Mutations in a nanobody designed against a Bradyrhizobium DUF2188 domain-containing protein

Target, the Bradyrhizobium DUF2188 domain-containing protein: MAEITHFIALSYDRTDGELVPGRQSKCASPAAAIEHAKHLWKTFGHAGAAAIVRTGHPETKTTVLRTYGMVPNDLKQEPPPAPPFQ

Starting nanobody binder, numbered sequentially along the chain: QVQLVESGGGLVQAGGSLRLSCAASGYTSSIIGTGWYRQAPGKERELVAGINSSGSDTYYADSVKGRFTISRDNAKNTVYLQMNSLKPEDTAVYYCAARVSRSDRKIYWGQGTQVTVSS

Computed backbone of the complex, before any changes:
Amino acid sequence: MAEITHFIALSYDRTDGELVPGRQSKCASPAAAIEHAKHLWKTFGHAGAAAIVRTGHPETKTTVLRTYGMVPNDLKQEPPPAPPFQ
Amino acid sequence: QVQLVESGGGLVQAGGSLRLSCAASGYTSSIIGTGWYRQAPGKERELVAGINSSGSDTYYADSVKGRFTISRDNAKNTVYLQMNSLKPEDTAVYYCAARVSRSDRKIYWGQGTQVTVSS
């Protein structure tokens, strides 16, 4: 079976102190998902956002493309950057 | 509390233009971001354009870049969506949405305004 690939932008907001996922938006490309997630956080003001790829049939694998703001720790894929200056 | 009312929808021929307005009332000074979404029958609601409270950041979906312009008039607490070069696929109910705090998950939605683009 051919795998199905979805590019998704997710928002995150706090409910009672916990980060809870909000609306999922399907996007046409990885770049579109990244830009949409950036908007959800930077422009529309969600606490956090993530761009992800889901692949599989049924959907079995999630790859994180980019995160913005506050997201659950299990979505943080990149190592922390070295502090550039204190 | 914030309330949003959209206006400016209607029937227009392909290639035409419309300007949508989203008027905010209530605690409007608390708005940090406003977006326009649209939903066609049988489709998911999709983001079209967004603007922050100062107007310094804007966002456009790829499907509308170069045709739609979002702007705001803070004196009137109103956000506009100028829609040019309209296509039949732009036919949808257009909703205004706003957020008031990064710590508050609530999204304030308007009731929507119908835009119909005939070929």

All structures and effects on binding described here were computational predictions, and none was measured.

I32P+R102K, applied to the starting design, yielded a much looser predicted binder. Binder I32 in CDR1 had rested against target G45, while R102 in CDR3 had packed on target W41 and G45 and hydrogen-bonded to the backbone of W41 and H46. The variant could not be placed reliably. Proline restricts a loop and lysine offers fewer hydrogen bonds than arginine, so either mutation could have been responsible.

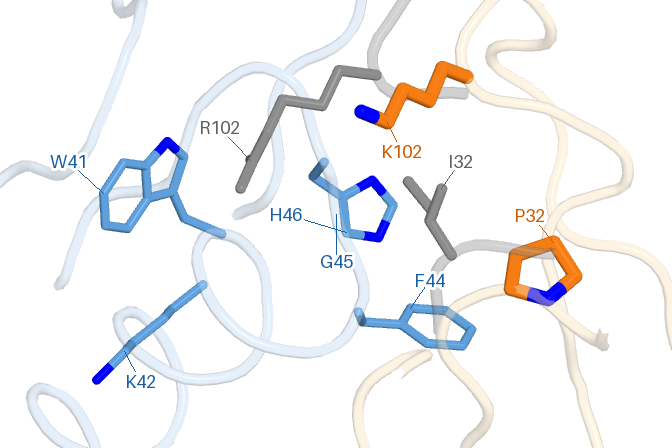
I32P+R102K laid onto the earlier pose near target W41, G45 and H46, with old side chains in gray, new ones in orange and target residues in blue. These views use one predicted model apiece and draw its polar contacts as dashes; only those that persist from model to model count as bonds in the text.

The R105G variant's predicted affinity was lower than that of the incumbent, the best design up to that point. Binder R105 in CDR3 had packed against target D13 and hydrogen-bonded to T15, both strand residues. With glycine, the binding pose became uncertain, perhaps because these contacts were lost or because the loop became more flexible.

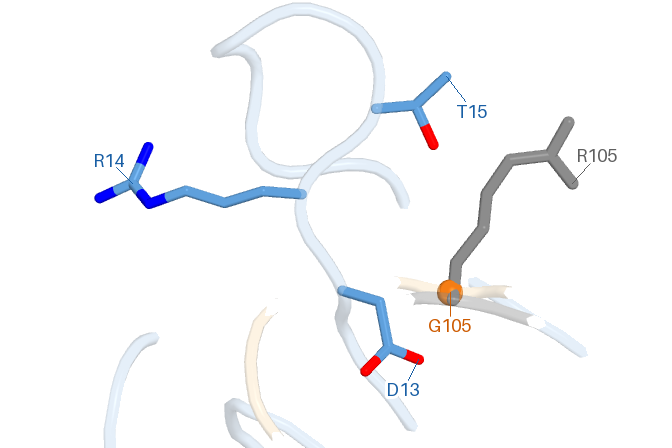
R105G beside target D13, R14 and T15.

With G50N+A98L, the binder appeared in the model to bind less tightly. In CDR2, G50 had only grazed target T43, whereas N50 packed on target F44. Position 98 in CDR3 stayed in marginal contact with F44, and binder R45 gained packing on target F85. These added contacts did not explain the decline, and the starting design remained the incumbent.

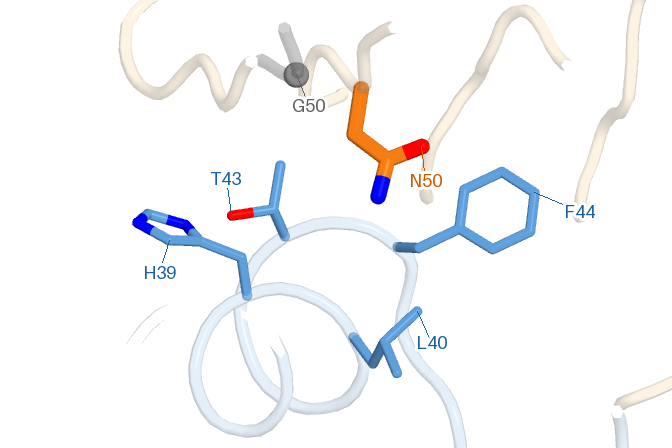
G50N near target H39, L40, T43 and F44.

For Y59S+I107Y, the predicted interface was better than the incumbent's, and both mutations were carried forward. Binder I107 in CDR3 had packed only on target F44. Y107 reached target R23, F44, H46 and F85 and hydrogen-bonded to H46, as suits a polar aromatic residue among rings and an arginine. In CDR2, Y59 had lain against target E35, H36 and H39, while the smaller S59 packed on H39 and hydrogen-bonded to it.

The pose also shifted. Binder framework residue Y37 gained hydrogen bonds to target H36 and H39 and packing on F85, and binder R45 no longer sat near the like charge of target R23. The salt bridge from binder D57 to target K42 was lost, as was the packing of binder A97 on target F44. This design alone could not apportion the gain between its mutations.

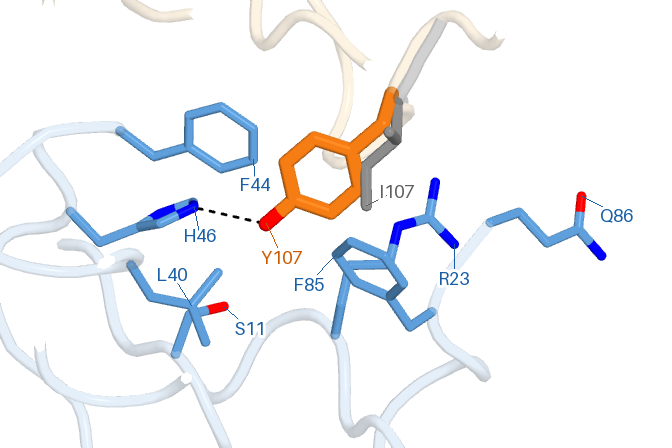
I107Y with the old binder laid onto the new pose, near target R23, F44, H46 and F85.

Y107Q greatly weakened predicted affinity relative to the new incumbent. Of the tyrosine's partners, glutamine kept only target F44. Binder R99 gained a hydrogen bond to target H46, but binder Y37 lost its links to target H39 and F85, and binder D62 lost a backbone hydrogen bond to target E35. A polar side chain without a ring apparently could not support the wider interface.

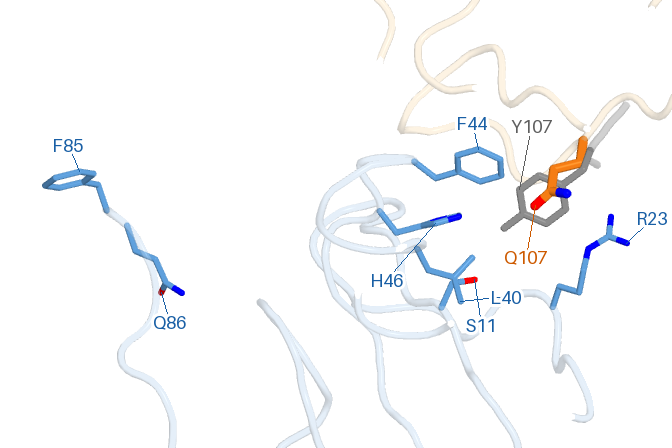
Y107Q near target R23, F44, H46 and F85.

Per the model, binding after Y107R moved sharply downward. Where tyrosine had bridged target R23, F44, H46 and F85, arginine gave no dependable pose. Loss of the aromatic ring was a plausible cause, possibly compounded by placing a positive charge near target R23.

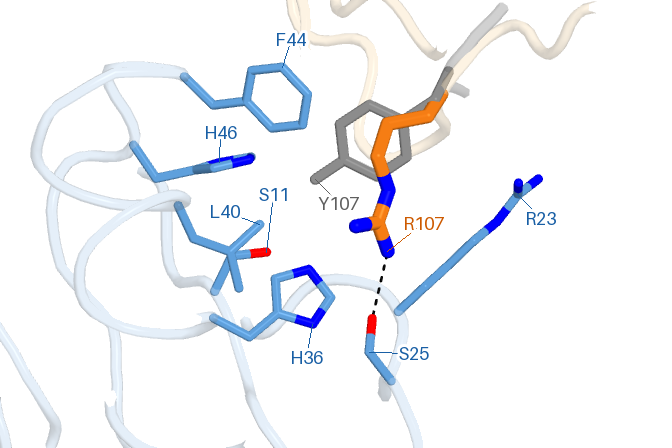
Y107R near target R23, H36, F44 and H46.

R99A yielded a far looser predicted binder than the incumbent. Binder R99 in CDR3 had formed a salt bridge with target D13, hydrogen-bonded to the backbone of F44 and G45, and packed on F44 and H46. Alanine retained only the F44 packing. Arginine probably suited this site because its charged tip could engage both an acid and the backbone carbonyls at the end of the target helix.

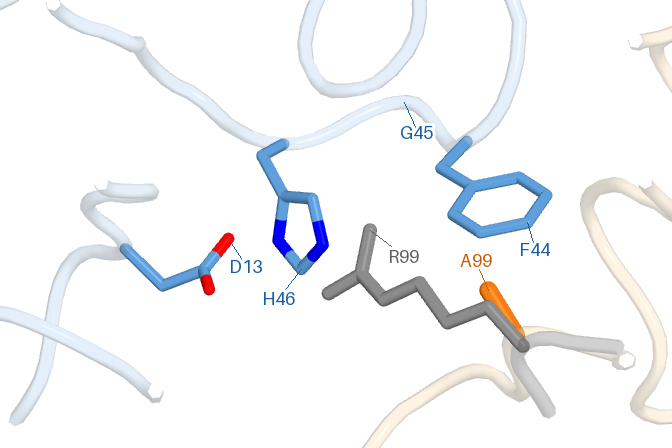
R99A near target D13, F44, G45 and H46.

The Y107A variant's computed affinity was much lower than the incumbent's. Alanine made no persistent contact with the target, and binder R105 lost the backbone hydrogen bond to target R23 that it made in the incumbent's pose. Since alanine introduced neither charge nor bulk, the result suggested that the tyrosine's own contacts were needed.

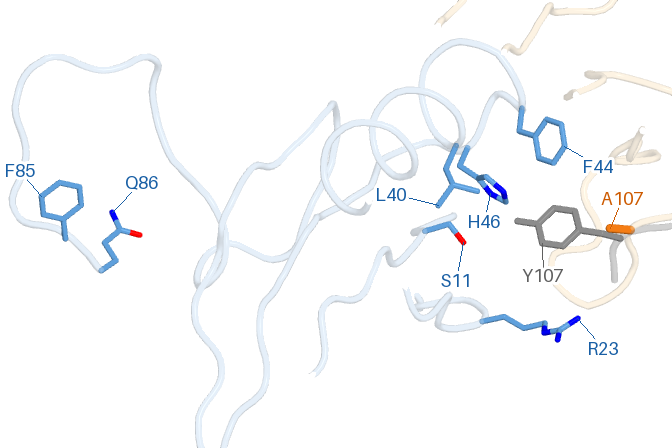
Y107A near target R23, L40, F44, H46 and F85.

With Y107K, the binder appeared in the model to bind far less tightly. Like glutamine, lysine packed only on target F44. Binder Y37 again lost target H39 and F85, and binder R105 lost target R23. New hydrogen bonds from binder R99 to target H46 and from binder R102 to the backbone of target G45 did not compensate. A long, flexible chain seemed a poor substitute for a flat ring.

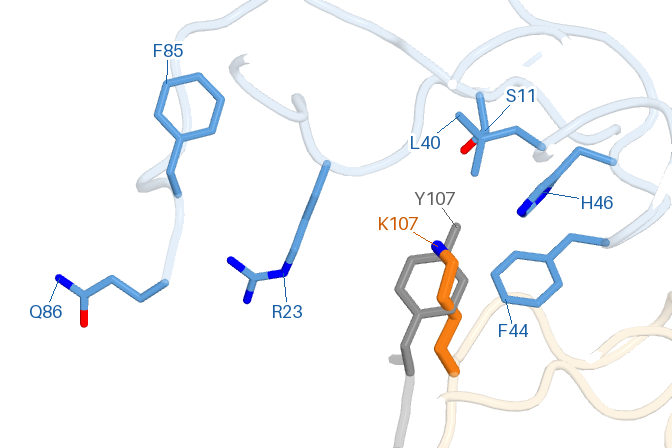
Y107K near target R23, F44, H46 and F85.

For K106L+Y107F, the predicted interface was much worse than the incumbent's. Binder K106 in CDR3 had only brushed target R23, and leucine made no lasting contact. F107 still packed on target R23 and F44 but lost H46 and F85. The accompanying losses at binder Y37 and R105 matched those seen with lysine at 107. This hinted that the tyrosine hydroxyl mattered as well as the ring, although K106L could have contributed.

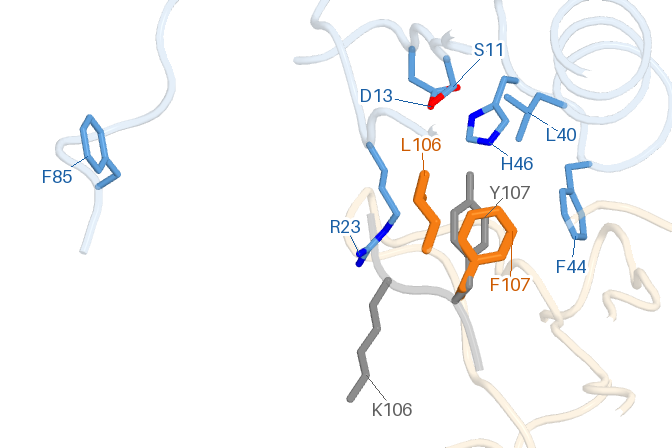
K106L+Y107F near target D13, R23, F44, H46 and F85.

T58S+Y107W strongly weakened predicted affinity. Binder T58 in CDR2 had made a backbone hydrogen bond with target K42, and the variant had no well-defined pose in which to assess either site. Tryptophan is bulkier than tyrosine and places its hydrogen-bond donor differently, so it may have fitted poorly beside target F44 and H46. Its effect was not separated from that of T58S.

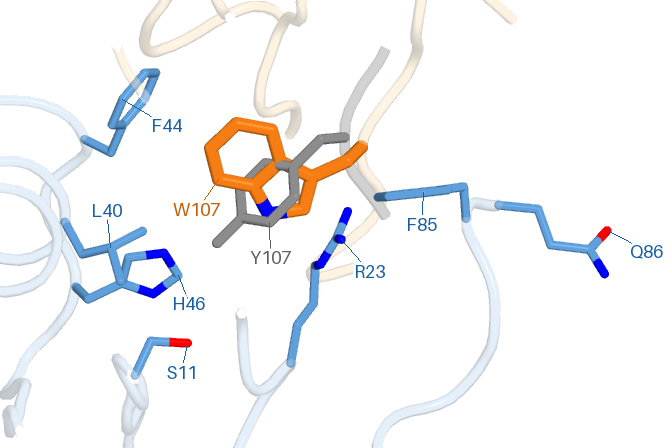
Y107W near target R23, F44, H46 and F85.

Per the model, binding after T58E moved neither up nor down to any clear degree, and the mutation was not kept. The backbone hydrogen bond to target K42 gave way to slight contact with K42 and T43, while binder framework residue E44 gained a salt bridge with target K26. The glutamate at 58 formed no salt bridge of its own, and threonine appeared dispensable there.

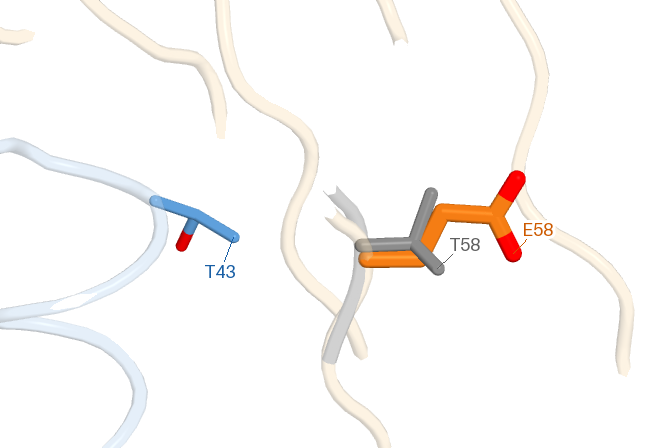
T58E beside target T43.

R99F yielded a much looser predicted binder. Phenylalanine preserved the packing on target F44 and H46 but could form neither the salt bridge with D13 nor the hydrogen bonds to the target backbone. Binder D57 regained its salt bridge with target K42, while binder Y37, N52 and R105 lost links to target H39, T43 and R23, respectively. Together with R99A, this suggested that position 99 depended on arginine's polar interactions, which bulk could not replace.

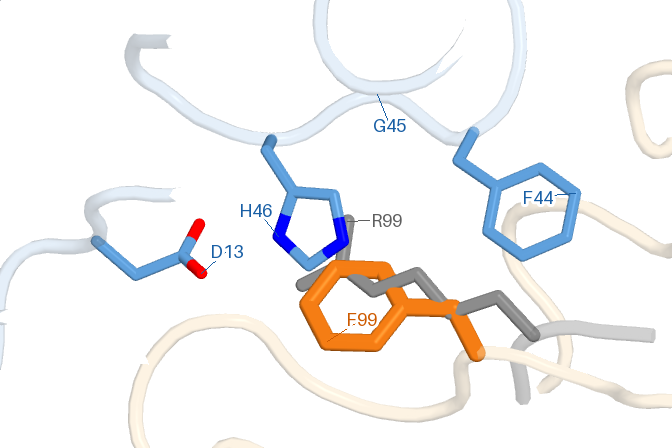
R99F near target D13, F44, G45 and H46.

The S59V variant's predicted affinity was higher than the incumbent's, and it became the new incumbent, retaining Y107. Serine had packed on target H39 and hydrogen-bonded to it. Valine gave up that bond but packed on K38, H39 and K42 along the target helix, and binder E44 gained a salt bridge with target K26. A compact, branched hydrophobic residue probably fitted well between the histidine ring and the aliphatic stems of the lysines, despite their charged tips.

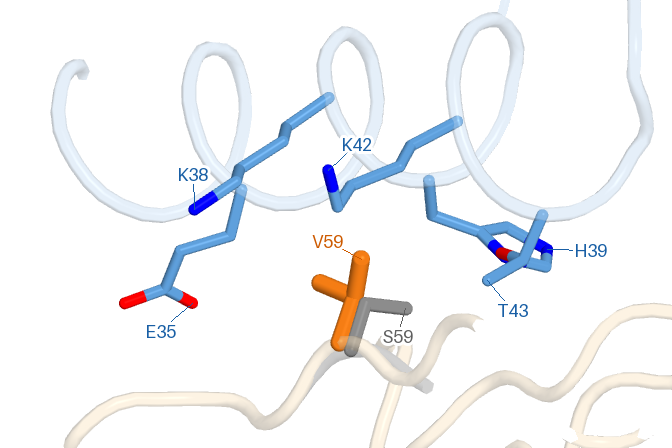
S59V near target E35, K38, H39 and K42.

With G50K+R105E, the binder appeared in the model to bind much less tightly. Binder G50 had lightly touched target H39 and T43, and R105 had made a backbone hydrogen bond with target R23. No reliable pose emerged. Lysine may have crowded the target helix, or glutamate may have been repelled by target D13, but the pair left the cause unresolved.

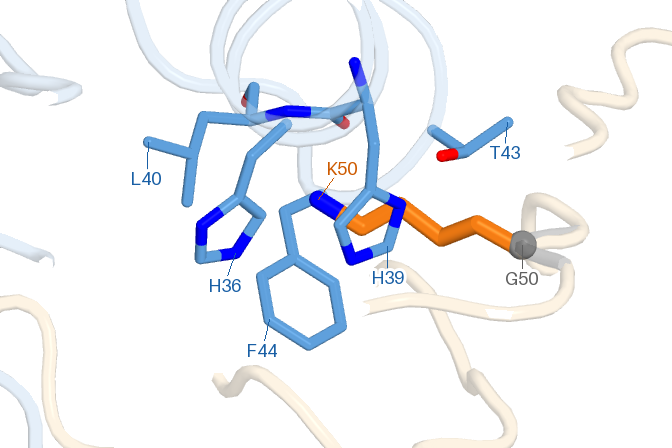
G50K laid onto the earlier pose near target H36, H39, T43 and F44.

For Y107R, now made alongside V59, the predicted interface was far worse than the incumbent's. In this background, binder Y107 had packed on target Q86 as well as R23, F44, H46 and F85, and had kept its hydrogen bond to H46. Arginine again left the pose uncertain, suggesting that the gain at position 59 had not relieved the need for tyrosine.

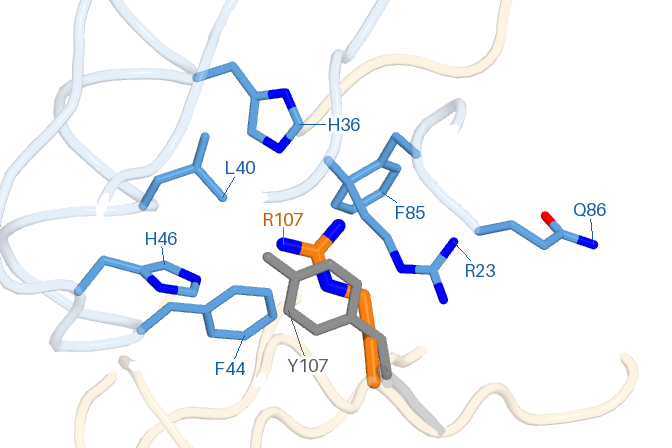
Y107R laid onto the earlier pose near target R23, F44, H46, F85 and Q86.

G33P greatly weakened predicted affinity. Binder G33 in CDR1 had made only glancing contact with target T43 and F44, and proline made none that persisted. Binder Y107 gained packing on target L40, but binder E44, L47 and V59 lost packing on target K26, H36 and K42, respectively. Such scattered losses suggested that proline had altered the backbone or the seating of the binder.

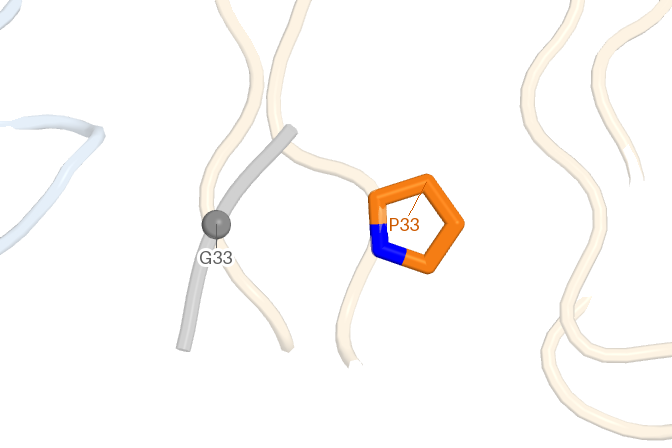
G33P with the old binder laid onto the new pose and no target residue close enough to be drawn.

Per the model, binding after R105N stayed about level, and the incumbent was retained. Asparagine preserved the backbone hydrogen bond with target R23. In this pose the arginine side chain seemed to add little, in contrast to the starting pose, where it had contacted target D13 and T15.

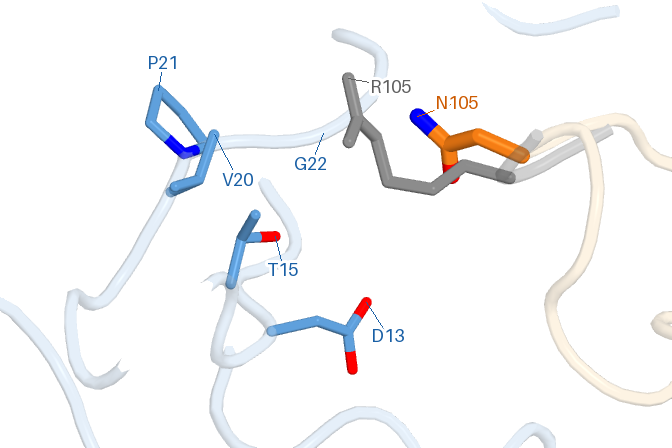
R105N near target D13, T15, V20, P21 and G22.

The best design overall carried Y59V+I107Y relative to the start. It had a confidently modelled interface and was predicted to bind far better than the starting nanobody.

Final binder sequence: QVQLVESGGGLVQAGGSLRLSCAASGYTSSIIGTGWYRQAPGKERELVAGINSSGSDTVYADSVKGRFTISRDNAKNTVYLQMNSLKPEDTAVYYCAARVSRSDRKYYWGQGTQVTVSS

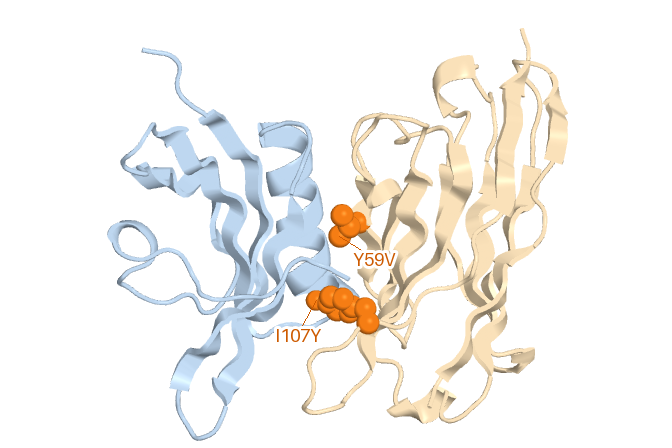
The whole final complex, with the target in pale blue, the binder in pale orange and the side chains that differ from the start as orange spheres.

The predictions favored a binder that engaged the target helix spanning E35 to F44 and its adjoining residues through two CDR3 anchors. One was tyrosine at 107, packed among target R23, F44, H46, F85 and Q86 and hydrogen-bonded to H46. The other was arginine at 99, paired with target D13 and the backbone of F44 and G45. At binder position 59, they favored a small hydrophobic side chain, valine over serine, against target K38, H39 and K42. The binder framework supplied further support, with Y37 against target H36, H39 and F85, L47 against H36 and H39, E44 paired with K26, and W109 against F85 and Q86.

Binder positions 58 and 105 tolerated glutamate and asparagine, respectively, without predicted gain. The predictions disfavored small, charged or flexible polar residues at 107, nonpolar residues at 99, proline at 33 and, in the starting pose, glycine at 105. Phenylalanine or tryptophan at 107 and larger residues at 50 also fared poorly, but only in paired mutations, so the evidence against them was weaker.